# Sequence changes in a minibinder against a MarR family regulator

The target was a bacterial MarR family transcriptional regulator.

Target sequence: MNKLNRENLTIIDLISEQHLVLRKLVEDRWMEISNIEFSHTEWFLLSKTEQESLTISKAATLIGISRQAMQKCAKKLEERGYINFFYKKDNKRDKYIVLTETGRDCCNKNNNLKKRIENEIIENIGNVKVKDFKELLKKDWLK

Starting binder sequence: VLSFFFSSFFFFFPPQIYYLMYLRENGPEGAAEFLRELFGPDADEDDAADFLATFSEEEREEYRRLLQ

Predicted starting complex, target first:
Amino acid sequence: MNKLNRENLTIIDLISEQHLVLRKLVEDRWMEISNIEFSHTEWFLLSKTEQESLTISKAATLIGISRQAMQKCAKKLEERGYINFFYKKDNKRDKYIVLTETGRDCCNKNNNLKKRIENEIIENIGNVKVKDFKELLKKDWLK
Amino acid sequence: VLSFFFSSFFFFFPPQIYYLMYLRENGPEGAAEFLRELFGPDADEDDAADFLATFSEEEREEYRRLLQ
């Protein structure tokens, strides 16, 4: 994507371009510090499970893949030691995902990496501007 | 719904749309590369078939068109 053509881009395209730049930066630096590789689906499970209780069925719906595909990806994470499965009392159909200590440590390491990158952005753009931009991102833009 | 969870959710569109974009740009090998990004390096023909089964009728129609 050509950065020199940003002058005429709408906000939708500007966000898309910056997302790609930042995503590649995080991925490159993650490989440098961890040498651990996860698929997109595996990262989705790790990050979402850190934030909220998640079933296999709900995770599959959120990302837009089949339940069988989600179960296969989750099984690989479990075998690698990053998650476990459990069922709530009296509910044997909904398989829940929980981070192991190793999975949580991995998420923390990635979060710290992203904080360091955010500090670089702050140094380049300015703390007040970045703070204001984050507040705008938190709003509901369309009612 | 501009907010995607954590940096691990990198897609702006549903994965079916990205699959078709990779297929259009780089043919079947491009589509296979997308599936390896989505599911991991072990993604195989069974994963591809399962994924294609999630396509809407409109998405299936575009898929057939691109294979001609």

All structures and outcomes described here came from computation, and none was measured in the laboratory.

## Step 1. L2F and F6L

Together, L2F and F6L left computed binding essentially unchanged. Both lay in the binder's N-terminal loop, where position 2 found no steady partner with either side chain. Phe6 had rested against the target's Trp43 and Asn110, whereas the smaller leucine only grazed target His40. The pose shifted and binder Phe10 reached target Phe44, perhaps offsetting the losses. The starting design remained the current lead.

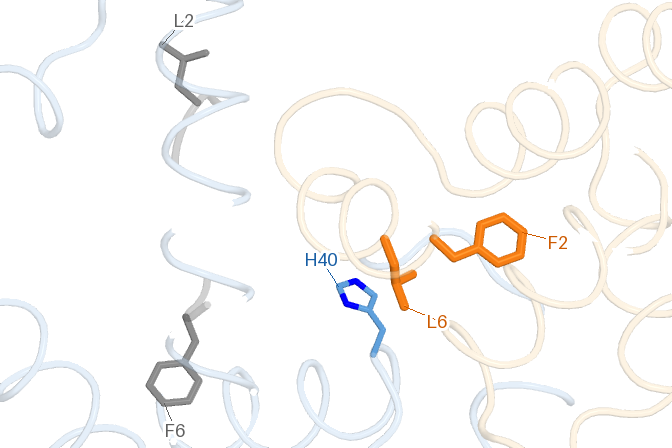
L2F and F6L with target His40, the old binder overlaid on the new pose; old side chains are gray, new ones orange and target residues blue. In every panel, a dashed line is a polar contact in that particular model; a bond that most other predictions lack is treated as absent in the text.

## Step 2. D50Q

With D50Q, computed binding fell sharply. Asp50, in the binder's third helix, had hydrogen-bonded to target Ser66, and the variant could not be placed reliably on the target. Glutamine is longer and uncharged, and either difference may have disturbed that bond.

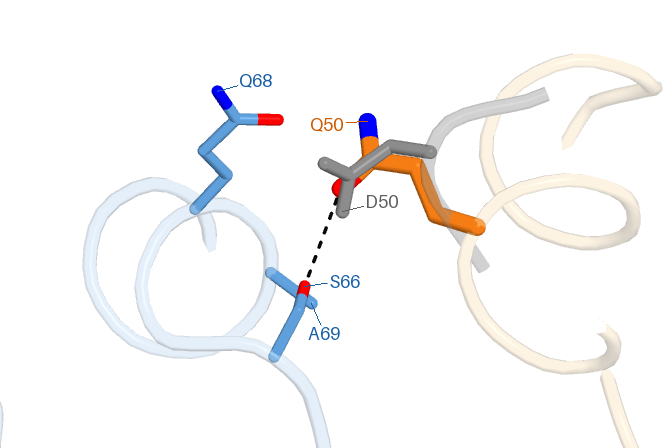
D50Q with target Ser66, Gln68 and Ala69.

## Step 3. G40L

The G40L variant was far inferior by the score. Gly40, in the loop after the binder's second helix, had only brushed target Ser39, yet leucine left the model without a dependable binding mode. The loop may have needed glycine's backbone freedom, or lacked room for a side chain.

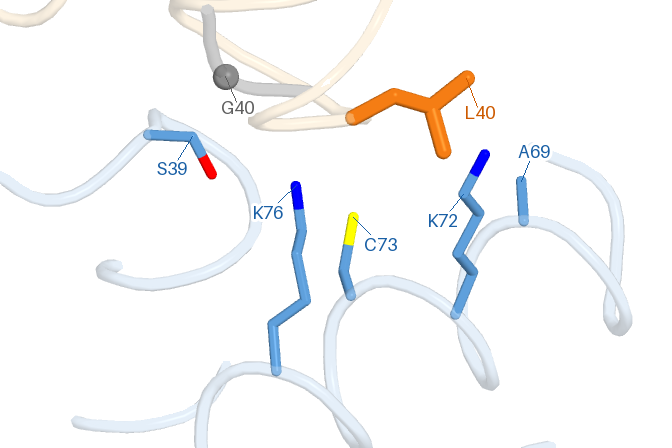
G40L overlaid on the earlier pose, with target Ser39, Ala69, Lys72, Cys73 and Lys76.

## Step 4. S8Q and E37H

The pair S8Q and E37H raised computed binding and became the current lead. In the binder's N-terminal loop, Ser8 had lacked a stable contact, but the longer glutamine lay against target Trp43 and hydrogen-bonded to Asn110 and Lys114. His37, in the second helix, preserved the glutamate's backbone bond to target His40. As the pose shifted, binder Phe9 engaged target Arg23, Val26 and His40. The new contacts pointed toward Gln8, although neither mutation was tested alone.

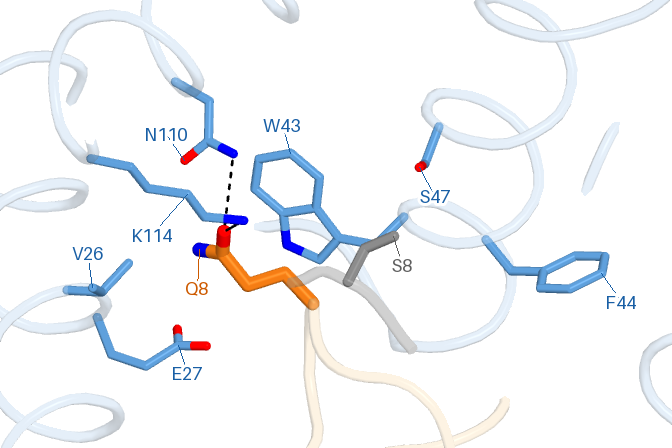
S8Q with nearby target residues, including Trp43, Asn110 and Lys114.

## Step 5. F10P

F10P proved superior by the score and was carried forward. Both the old and new residues made only glancing contact with target His40. Elsewhere in the same loop, however, binder Phe5 settled against His40, and Phe6 against target Lys24 and Glu27. Proline restricts backbone rotation and may have held its neighbors in a favorable shape.

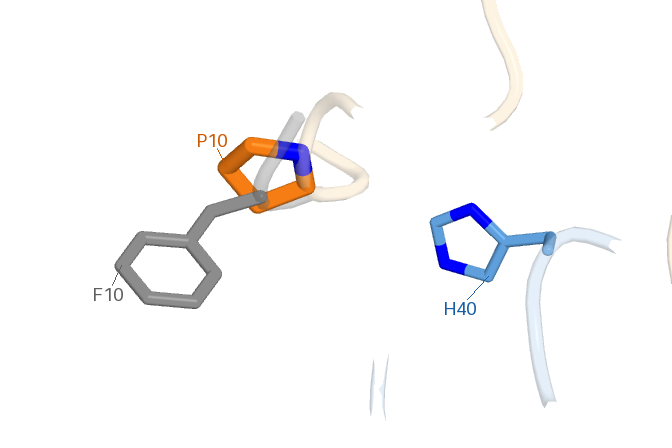
F10P with target His40.

## Step 6. F6E and L38H

Computed binding dropped steeply when F6E was combined with L38H, and no credible pose emerged. In the current lead, the binder's Phe6 covered target Leu20, Arg23, Lys24 and Glu27, while the backbone of Leu38, in the second helix, bonded to target Ser39 and Thr41. Both mutations put a polar group in place of a hydrophobic one, and their effects could not be separated.

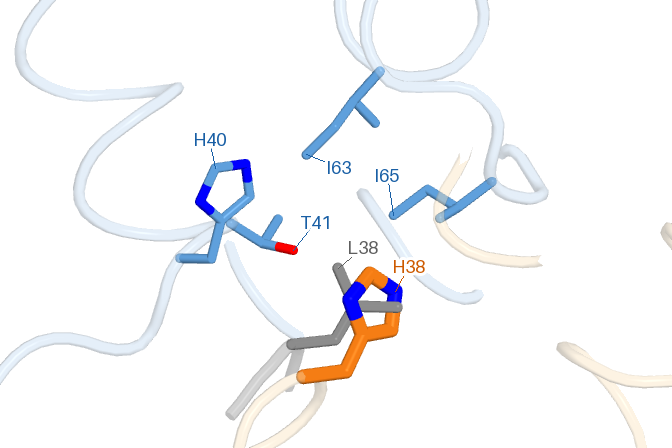
L38H overlaid on the earlier pose, with target His40, Thr41, Ile63 and Ile65.

## Step 7. Q8F

By the score, Q8F was inferior to the current lead. The ring lay against the target's Val26, Glu27, Trp30, Trp43 and Asn110, but glutamine's side-chain bond to Asn110 and backbone bond to Glu27 disappeared. Binder Phe5 and Ser7 also lost contacts with target His40. Broader packing apparently did not repay the lost hydrogen bonds.

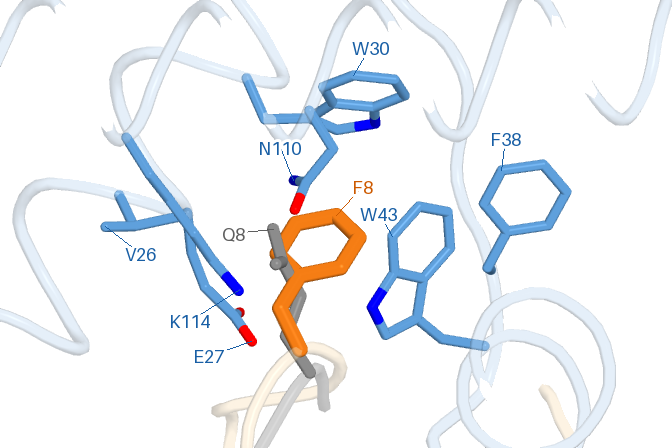
Q8F among target residues including Glu27, Trp30, Trp43 and Asn110.

## Step 8. P15S

P15S sent computed binding down by a wide margin. Pro15, in the binder's first helix, had fitted against target Ile63 and Gly64; serine instead hydrogen-bonded to the Ile63 backbone. That bond seemed a poor substitute for the nonpolar ring, which may also have steadied the helix.

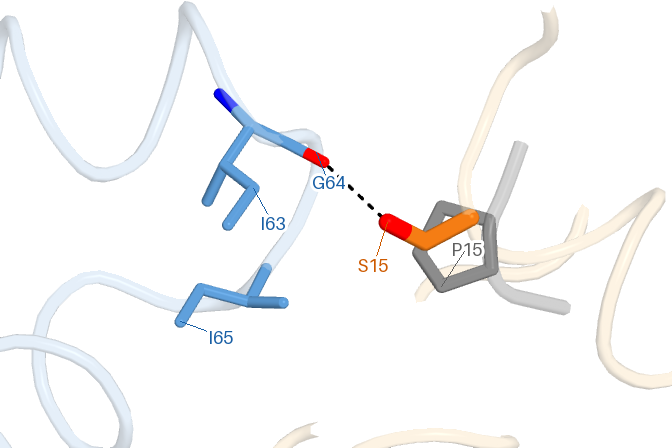
P15S with target Ile63, Gly64 and Ile65.

## Step 9. S7F and H37Q

Introducing S7F with H37Q lowered computed binding. Binder Gln37 retained the backbone bond to target His40. Phe7 reached target Trp43, but lacked the backbone bonds Ser7 had made to Glu27 and His40, and binder residues 6, 8 and 9 each lost a contact. The bulky ring probably displaced the loop, though a contribution from H37Q could not be excluded.

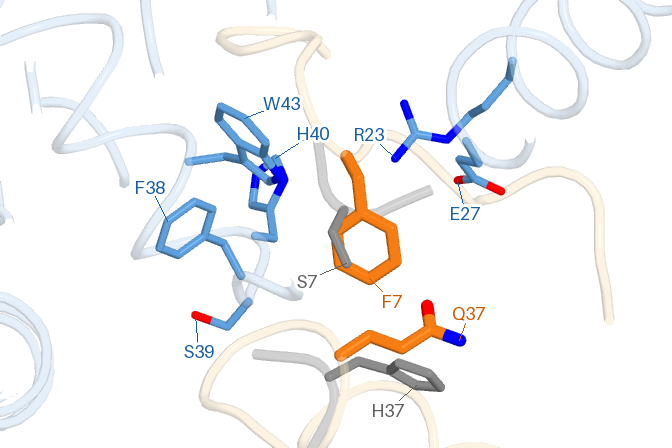
S7F and H37Q with target residues including Glu27, His40 and Trp43.

## Step 10. F51V

The score placed F51V far below the current lead. Phe51, in the binder's third helix, had leaned on target Ile65, whereas valine merely skimmed Gly64. Valine was probably too short to maintain this hydrophobic contact, and its branched side chain is also less suited to a helix.

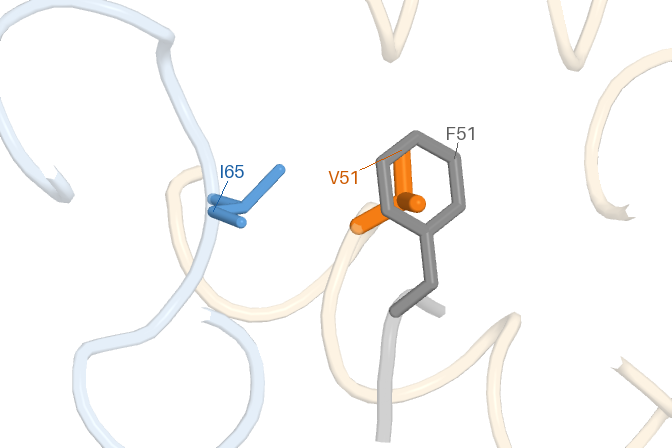
F51V with target Ile65.

## Step 11. L38I and F39D

A large fall in computed binding followed L38I and F39D, with no trustworthy pose. In the binder's second helix, Leu38 had supplied backbone bonds to target Ser39 and Thr41, while Phe39 had nestled against Ile65, Ala69 and Cys73. Placing a charge on that nonpolar patch was a plausible cause, but isoleucine's branching near the backbone could also have mattered.

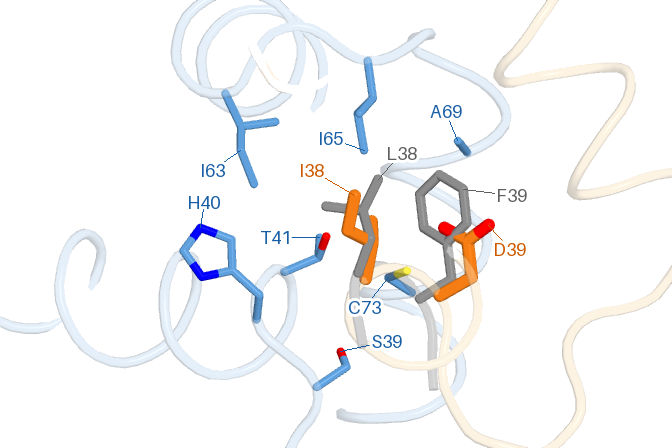
L38I and F39D overlaid on the earlier pose, with target residues including Thr41, Ile65, Ala69 and Cys73.

## Step 12. D50L

D50L was markedly inferior by the score. Leucine made contact with target Gln68 and Ala69 but could not reproduce aspartate's hydrogen bond to Ser66. Since the polar glutamine had also fared badly, the position seemed to favor aspartate's short reach, its charge, or both.

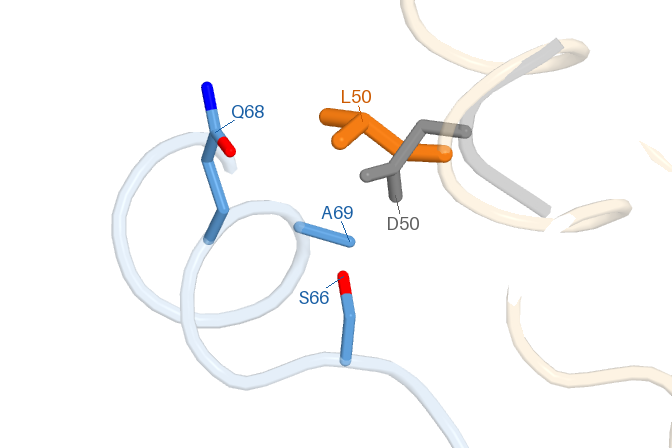
D50L with target Ser66, Gln68 and Ala69.

## Step 13. L38V and G40I

With L38V and G40I, computed binding went down heavily and the binder's placement became uncertain. Binder Leu38 had bonded through its backbone to target Ser39 and Thr41, while Gly40 had lightly touched Ser39 and Lys76. The result echoed G40L, suggesting that bulk at position 40 could have sufficed; valine's own effect remained unknown.

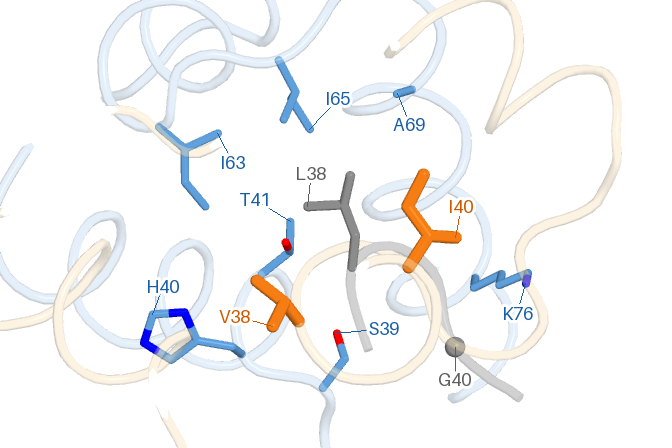
L38V and G40I with target residues including Ser39, Thr41 and Lys76.

## Step 14. D47A

The mutation D47A gave a design far inferior by the score. Asp47, in the binder's third helix, had formed a salt bridge with target Lys72, and alanine made no lasting contact. Removing the charge pair was the likeliest explanation, although binder Leu38 also lost its bond to target Ser39.

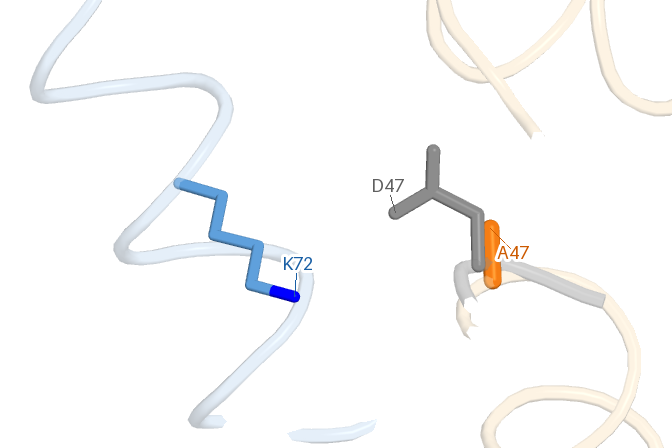
D47A with target Lys72.

## Step 15. F11L

Computed binding went up with F11L, which became the current lead. Leucine rested on target His40 just as phenylalanine had. Binder Gln8 regained its hydrogen bond to target Lys114, while Phe39 lost touch with Cys73. The smaller side chain may have let the loop settle, but the contacts did not clearly explain the gain.

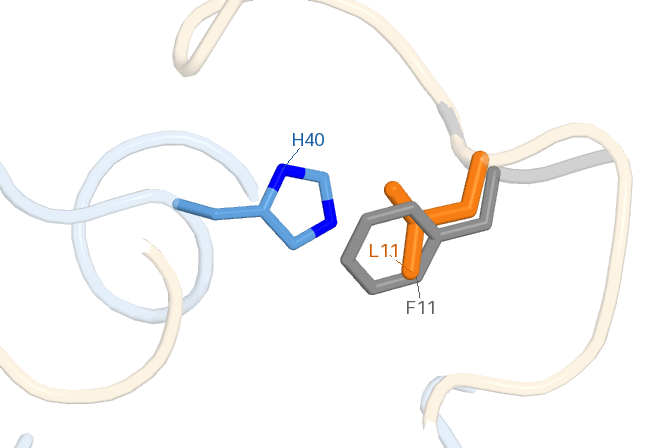
F11L with target His40.

## Step 16. F6I and D50E

F6I and D50E together were much inferior by the score. Binder Ile6 kept phenylalanine's contacts with target Arg23 and Glu27 but missed Lys24, and Ser7 lost its backbone bond to Glu27. Glu50 still hydrogen-bonded to target Ser66, while also pressing against Gln68. Its extra length may have been unfavorable, as suspected for glutamine, but either mutation could have caused the decline.

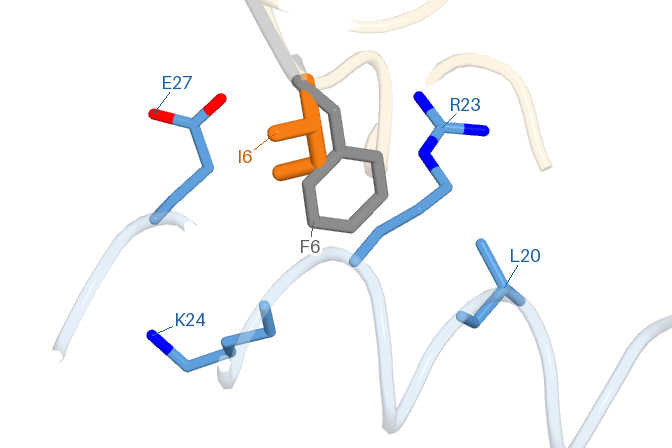
F6I with target Leu20, Arg23, Lys24 and Glu27.

## What the predictions favored

The best design came from step 15. It carried S8Q, F10P, F11L and E37H, had a confidently modelled interface, and was far superior to the start by the score.

Final binder sequence: VLSFFFSQFPLFFPPQIYYLMYLRENGPEGAAEFLRHLFGPDADEDDAADFLATFSEEEREEYRRLLQ

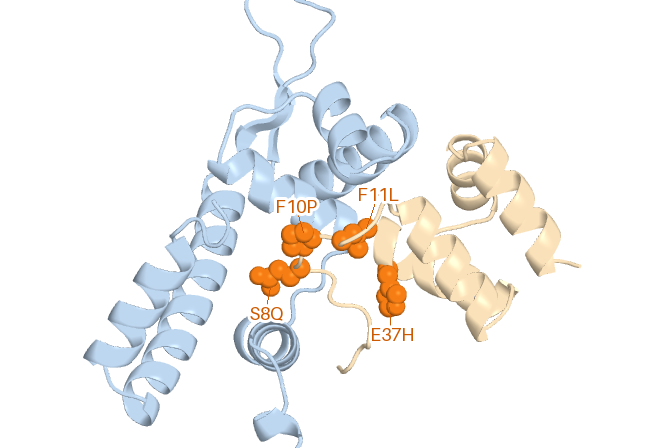
The final complex, with the target pale blue, the binder pale orange and side chains differing from the start as orange spheres.

In the binder's N-terminal loop, the predictions favored glutamine at position 8, bonding to target Asn110 and Lys114 beside Trp43. They also favored proline at 10 and leucine at 11, the latter against target His40. Phe6 covered target Arg23, Lys24 and Glu27, and Ser7 made backbone bonds to Glu27 and His40, though neither position was varied alone.

Around target Ile63, Gly64, Ile65 and Ala69, the preferred designs kept the binder's nonpolar Pro15 and Phe39. They also kept Phe51, even though its contact with Ile65 was not evident in the final model. Binder residues 37 and 38 provided backbone bonds to target Ser39, His40 and Thr41. Aspartate was favored at 47, opposite target Lys72, and at 50, opposite Ser66.

The predictions argued against bulk at binder position 40, serine at 15, valine at 51 and replacement of either aspartate. Above all, they disfavored exchanging well-placed polar contacts for extra hydrophobic surface.